# An antibody Fv against Cytobacillus acyl carrier protein

The target, acyl carrier protein from Cytobacillus: MDKKCISKKIDAVIKKELNLNDDFVLNHENNFVETLGLDSLMLVNLLVAFENDPLLQLNIAGLTYEDLENINTLTDYVLNQSKRS

The starting Fv, numbered sequentially along each chain: VH: DVQLQESGPSLVKPSQTLSLTCSVTGDSITSGRWSWIRKFPGNRLEYMGYVNSNGYTYYNPSLKSRISITRDTSKNQYYLDLNSVTTEDTATYYCANEKKGYWGQGTLVTVSA VL: DIVLTQSPATLSVTPGNSVSLSCRASQSVVNFLHWYQQKSHESPRLLIKAASTLMSGIPSRFSGSGSGTDFTLSINSVETEDFGMYFCQQQFLPPFTFGGGTKLEIK

All structures were computed, and every outcome came from comparing predicted interfaces rather than from measurement.

## Light p.Val30Ala/p.Phe32Ile/p.Phe96Leu

Light p.Val30Ala/p.Phe32Ile/p.Phe96Leu was predicted to be damaging relative to the starting Fv. In CDR-L1, Val30 had grazed target Val44 and Ile60, while Phe32 had rested against target Leu63, Thr64 and Leu68. Phe96 of CDR-L3 had met target Tyr65. The mutant could not be placed reliably, perhaps because its smaller side chains covered these largely nonpolar surfaces less fully.

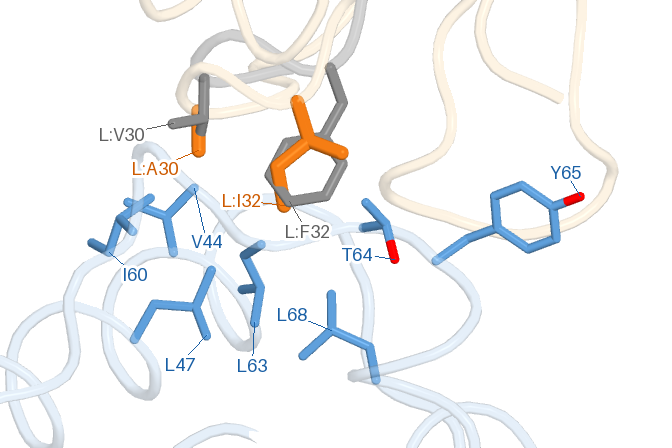
Light p.Val30Ala/p.Phe32Ile near target Val44, Ile60, Leu63 and Leu68, with old side chains gray, new ones orange and target residues blue. Dashes in these pictures mark polar contacts in a single prediction; the text goes by what most predictions agree on, which may be fewer bonds.

## Heavy p.Tyr50Leu/p.Tyr56Asp with light p.Phe32Leu

This combination gave a poorer predicted binder. Both CDR-H2 tyrosines had hydrogen-bonded to target Glu34, and Tyr56 had also lain against target Asn31. Leucine cannot form such a bond, and aspartate might have repelled the glutamate. Light position 32 lost its ring as well, and with no dependable pose the causes remained entangled.

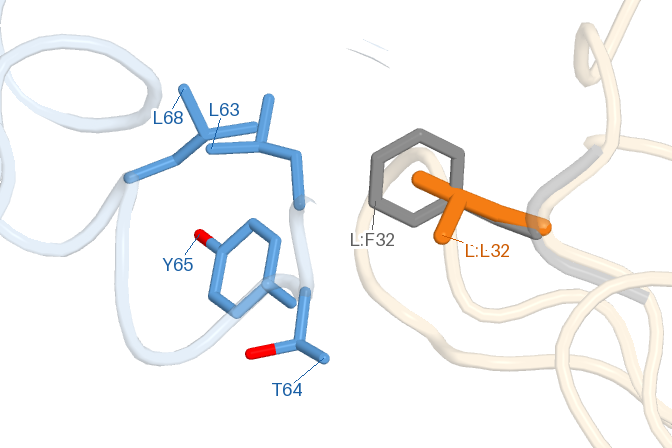
Light p.Phe32Leu superimposed on the earlier pose, beside target Leu63, Thr64, Tyr65 and Leu68.

## Light p.Phe92Leu

On its own, light p.Phe92Leu was predicted to be damaging. The CDR-L3 ring had spread across Ser40, Leu43, Val44 and Leu47 on a target helix, whereas leucine yielded no convincing complex. Hydrophobic character alone seemed insufficient, suggesting that this patch needed a broad, flat side chain.

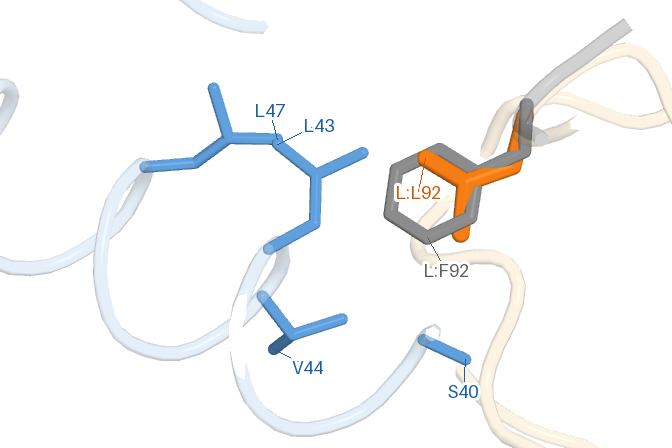
Light p.Phe92Leu beside target Ser40, Leu43, Val44 and Leu47.

## Light p.Phe92Gln

Light p.Phe92Gln also made a poorer predicted binder, with an uncertain binding geometry. A flexible, polar amide was probably ill suited to the target leucines and valine that the ring had covered, since their side chains offer no hydrogen-bond partners.

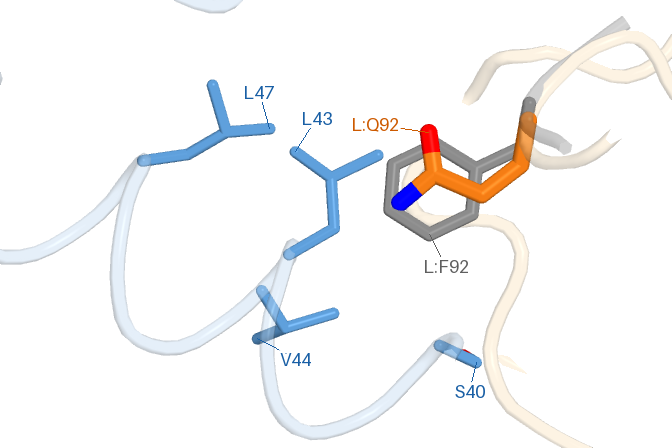
Light p.Phe92Gln overlaid on the earlier pose, with target Ser40, Leu43, Val44 and Leu47.

## Light p.Val30Phe

The replacement light p.Val30Phe was predicted to be damaging. Valine had only skimmed target Val44 and Ile60, and enlarging it left the Fv without a well-defined position. The ring may have crowded the target or disturbed CDR-L1, as a marginal contact does not always mean spare room.

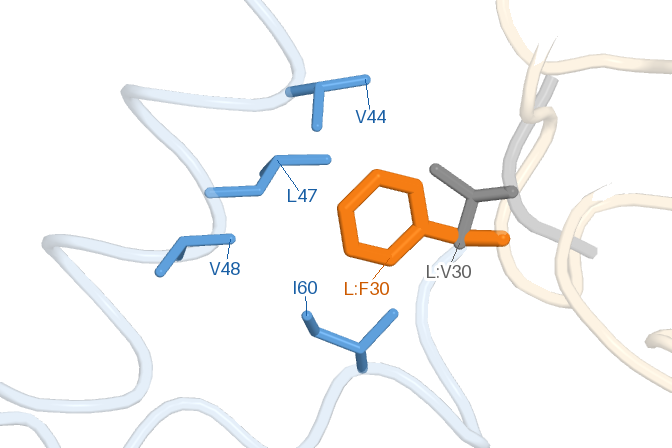
Light p.Val30Phe near target Val44, Leu47, Val48 and Ile60.

## Light p.Asn31Ile/p.Phe32Thr/p.Phe92Ser/p.Leu93Ala

This mutant was a poorer predicted binder. Light Asn31 had scarcely reached target Ile60 and Ala61, but light Leu93 had sat against target Asp39, Ser40 and Leu43, and both phenylalanines had covered hydrophobic patches. Removing so much nonpolar surface plausibly explained why no trustworthy complex emerged.

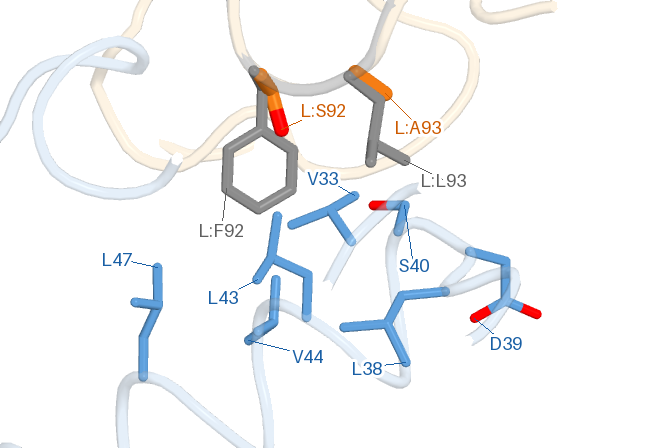
Light p.Phe92Ser/p.Leu93Ala mapped onto the earlier pose, near target Asp39, Ser40, Leu43, Val44 and Leu47.

## Heavy p.Arg33Trp with light p.Val30Leu/p.Phe32Tyr

Together these replacements were predicted to be damaging, and the starting Fv remained the running best. Tryptophan could not preserve the salt bridge from CDR-H1 Arg33 to target Glu66. The light replacements added bulk near target Val44 and a hydroxyl near target Leu63 and Leu68. Any of these could have mattered, since the new contacts were unresolved.

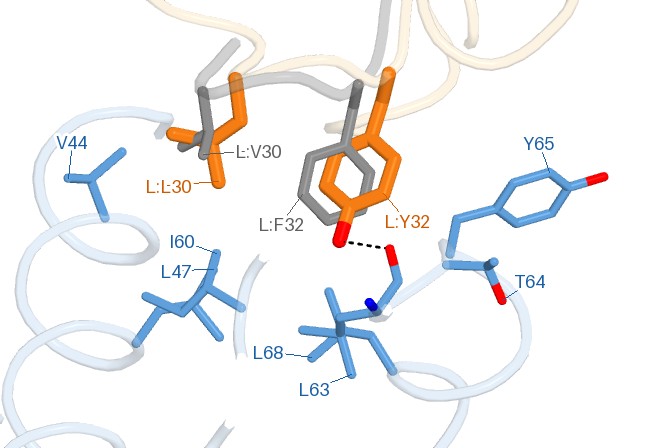
Light p.Val30Leu/p.Phe32Tyr with target Val44, Ile60, Leu63, Thr64 and Leu68.

## Heavy p.Ser53Lys

Heavy p.Ser53Lys was predicted to be advantageous, and this mutant became the running best. Neither residue at this CDR-H2 position touched the target consistently, so contacts did not explain the gain. Longer-range attraction between lysine and the acidic target was one possibility.

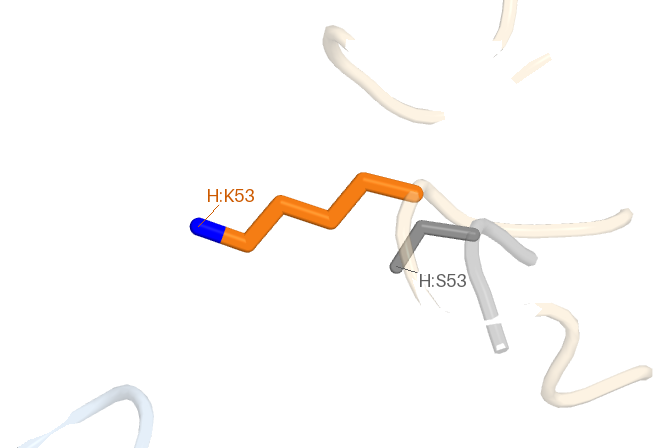
Heavy p.Ser53Lys, with no target residue close enough to be drawn.

## Light p.Pro94Ile

Added to the new running best, light p.Pro94Ile produced a poorer predicted binder. Proline in CDR-L3 had leaned on target Tyr65. Isoleucine kept that contact and reached target Glu34, but neighboring light Leu93 parted from target Leu43. The β-branched residue may have shifted the loop at a cost greater than its added contact repaid.

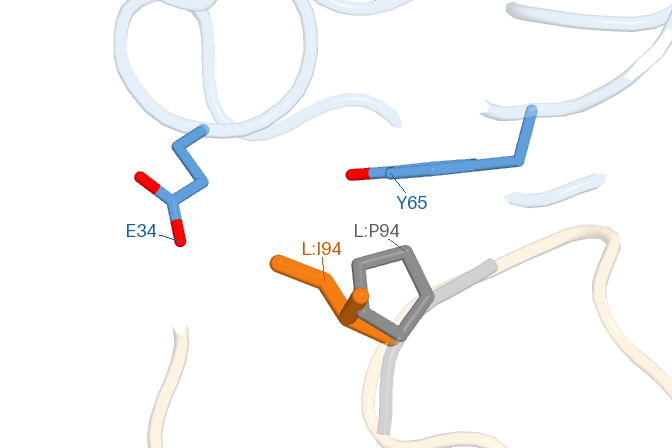
Light p.Pro94Ile beside target Glu34 and Tyr65.

## Light p.Ser28Glu

Light p.Ser28Glu gave a better predicted binder and joined heavy Lys53 in the running best. The backbone hydrogen bond from this CDR-L1 position to target Ser40 persisted, and the longer side chain reached target Val44. That packing may have helped, although light Leu93 lost touch with target Ser40 and Leu43.

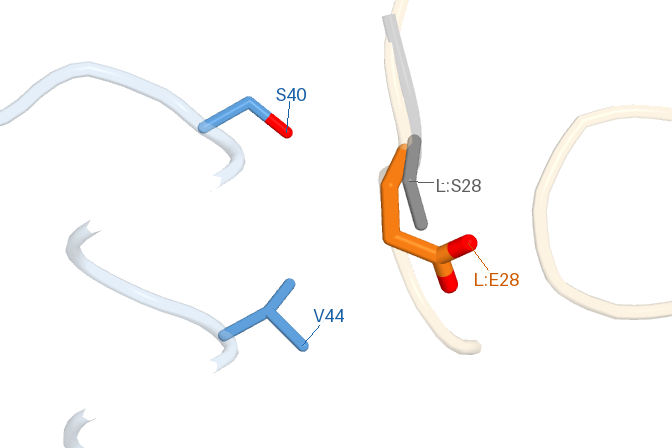
Light p.Ser28Glu next to target Ser40 and Val44.

## Heavy p.Tyr50Lys with light p.Asn31Asp/p.Pro94Val/p.Phe96Tyr

This set was predicted to be severely damaging. In the running best, heavy Tyr50 now hydrogen-bonded to target Glu69, and light Asn31 to the backbone of target Ala61. Light Pro94 and Phe96 both adjoined target Tyr65. No reliable pose survived, possibly because polar contacts and packing around that tyrosine were disturbed at once.

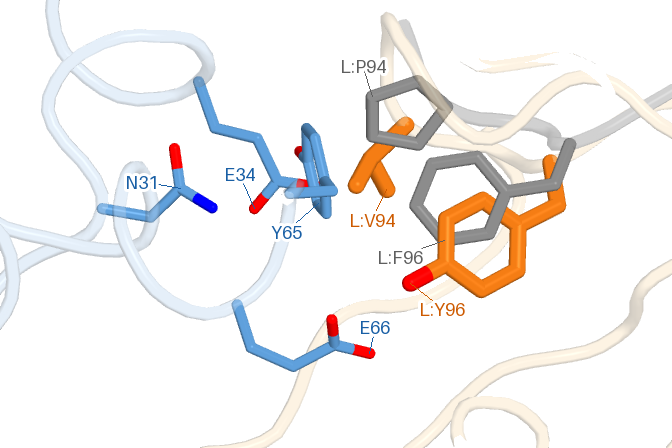
Light p.Pro94Val/p.Phe96Tyr near target Asn31, Glu34, Tyr65 and Glu66.

## Heavy p.Asn52Thr with light p.Phe32Tyr/p.Leu93Thr

A far poorer predicted binder resulted from these replacements, and its placement was uncertain. Heavy Asn52 had only brushed target Glu69, light Leu93 had met target Asp39, and light Phe32 had covered target Leu63, Thr64 and Leu68. A hydroxyl may have been unwelcome among those leucines, but light Tyr32 was never examined alone.

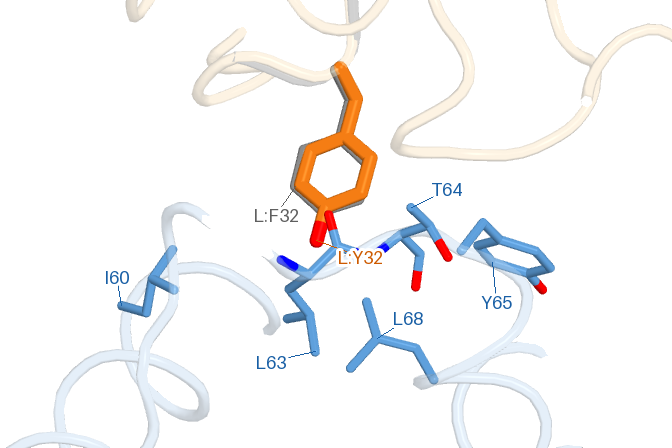
Light p.Phe32Tyr superimposed on the earlier pose, among target Ile60, Leu63, Thr64, Tyr65 and Leu68.

## Heavy p.Tyr56Gly

Heavy p.Tyr56Gly was predicted to be damaging. By this stage the tyrosine had no persistent target contact, and glycine made none. Elsewhere, light Leu93 regained target Ser40, but heavy Arg33 lost its salt bridge to target Glu66. The effect appeared indirect, perhaps arising from a looser CDR-H2.

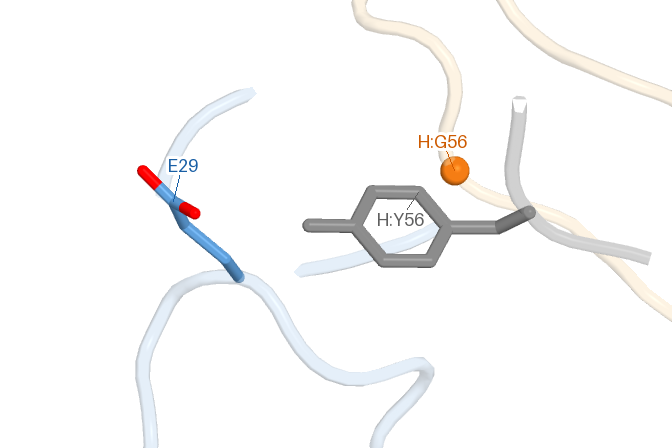
Heavy p.Tyr56Gly with target Glu29.

## Heavy p.Lys53Ser/p.Asn54Gly/p.Glu98Leu with light p.Glu28Ser

This mutant was a poorer predicted binder than the running best. None of the heavy positions engaged the target steadily, before or after. Light Ser28 kept the backbone bond to target Ser40 but gave up target Val44. Heavy Arg33 gained a salt bridge to target Glu69, heavy Tyr50 settled against the same residue, and light Leu93 recovered target Ser40. Undoing both earlier gains may have outweighed these additions, although heavy Leu98 could also have contributed.

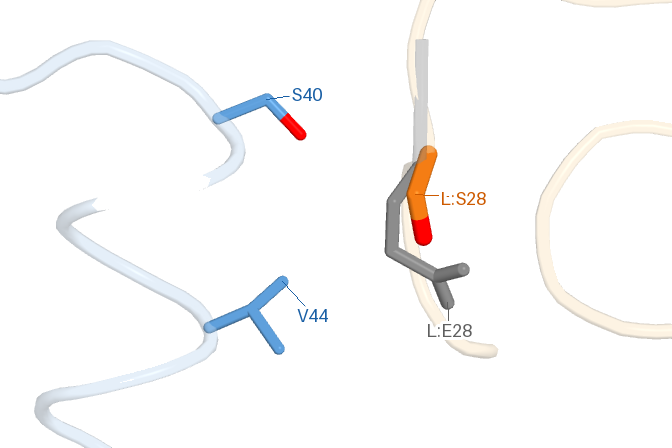
Light p.Glu28Ser beside target Ser40 and Val44.

## Heavy p.Asn54Gly with light p.Glu28Ser/p.Pro94Leu

These replacements were predicted to be advantageous, and all passed into the running best. Heavy position 54 still lacked a steady contact, and light Ser28 again kept its backbone bond while losing target Val44. Light Leu94 reached target Glu34 as well as Tyr65. Heavy Arg33 and Tyr50 also closed against target Tyr65, with Tyr50 adding a hydrogen bond.

Tighter enclosure of that tyrosine was a plausible cause. Isoleucine at light position 94 had touched the same target residues yet fared worse, so any benefit of leucine presumably depended on its different branching or on the accompanying sequence.

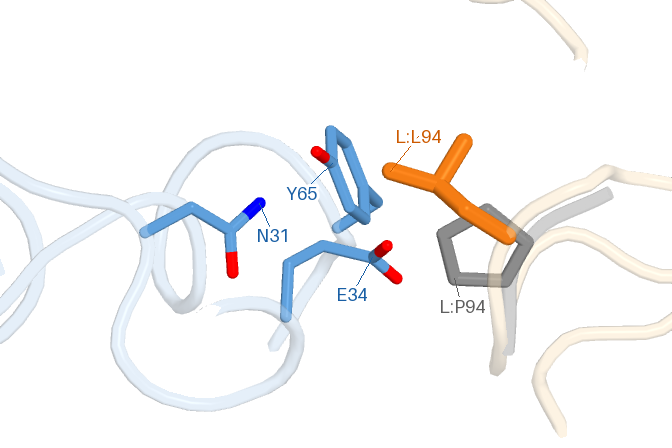
Light p.Pro94Leu near target Asn31, Glu34 and Tyr65.

## Heavy p.Arg33Leu/p.Gly101Ala with light p.Ser28Asn/p.Met55Val

This mutant was a better predicted binder and became the running best. Heavy Leu33 stayed against target Tyr65 and Glu66 without the salt bridge, suggesting that packing sufficed there. Light Asn28 retained the backbone bond to target Ser40 and restored contact with target Val44. Heavy position 101 in CDR-H3 and light position 55 in CDR-L2 had no lasting target contact in either form. No single replacement could be credited.

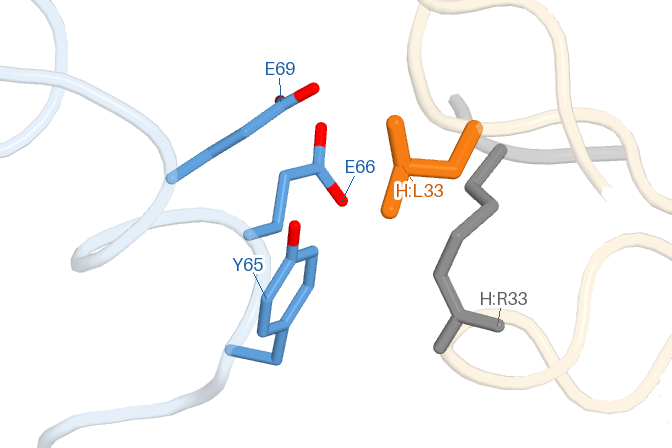
Heavy p.Arg33Leu beside target Tyr65, Glu66 and Glu69.

## The resulting Fv and the target's preferences

The best design overall carried heavy p.Arg33Leu/p.Ser53Lys/p.Asn54Gly/p.Gly101Ala and light p.Ser28Asn/p.Met55Val/p.Pro94Leu. It was a far better predicted binder than the starting Fv, with a confidently modelled interface.

Its sequence: VH: DVQLQESGPSLVKPSQTLSLTCSVTGDSITSGLWSWIRKFPGNRLEYMGYVNKGGYTYYNPSLKSRISITRDTSKNQYYLDLNSVTTEDTATYYCANEKKAYWGQGTLVTVSA VL: DIVLTQSPATLSVTPGNSVSLSCRASQNVVNFLHWYQQKSHESPRLLIKAASTLVSGIPSRFSGSGSGTDFTLSINSVETEDFGMYFCQQQFLLPFTFGGGTKLEIK

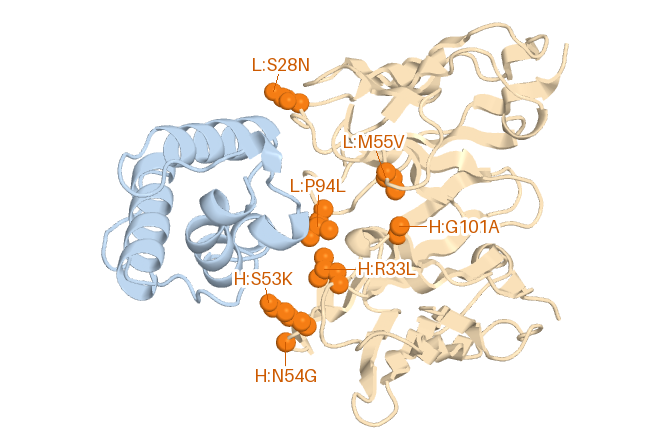
The whole final complex, with the target pale blue, the binder pale orange and side chains that differ from the start as orange spheres.

The predictions favored phenylalanine at light position 92, over the target helix from Ser40 to Leu47. They also favored keeping light Phe32 against target Leu63 and Thr64, although that evidence came only from combined replacements. Around target Tyr65, the preferred design placed aliphatic and aromatic side chains from both chains: light Leu94 and Phe96, and heavy Leu33 and Tyr50.

At the polar margins, the favored arrangement had heavy Tyr50 and Asn52 hydrogen-bonding to target Glu69, heavy Lys99 against target Glu66, and lysine at heavy position 53 without direct contact. Light Gln27 and Leu93 adjoined target Ser40. Light position 28 held that serine through its backbone, with glutamate or asparagine also able to reach target Val44.

The predictions discouraged leucine or glutamine at light position 92, phenylalanine at light 30, isoleucine at light 94 and glycine at heavy 56. Overall, they favored preserving the aromatic contacts and fitting closely around target Tyr65, while an extra contact or salt bridge did not by itself ensure a better predicted binder.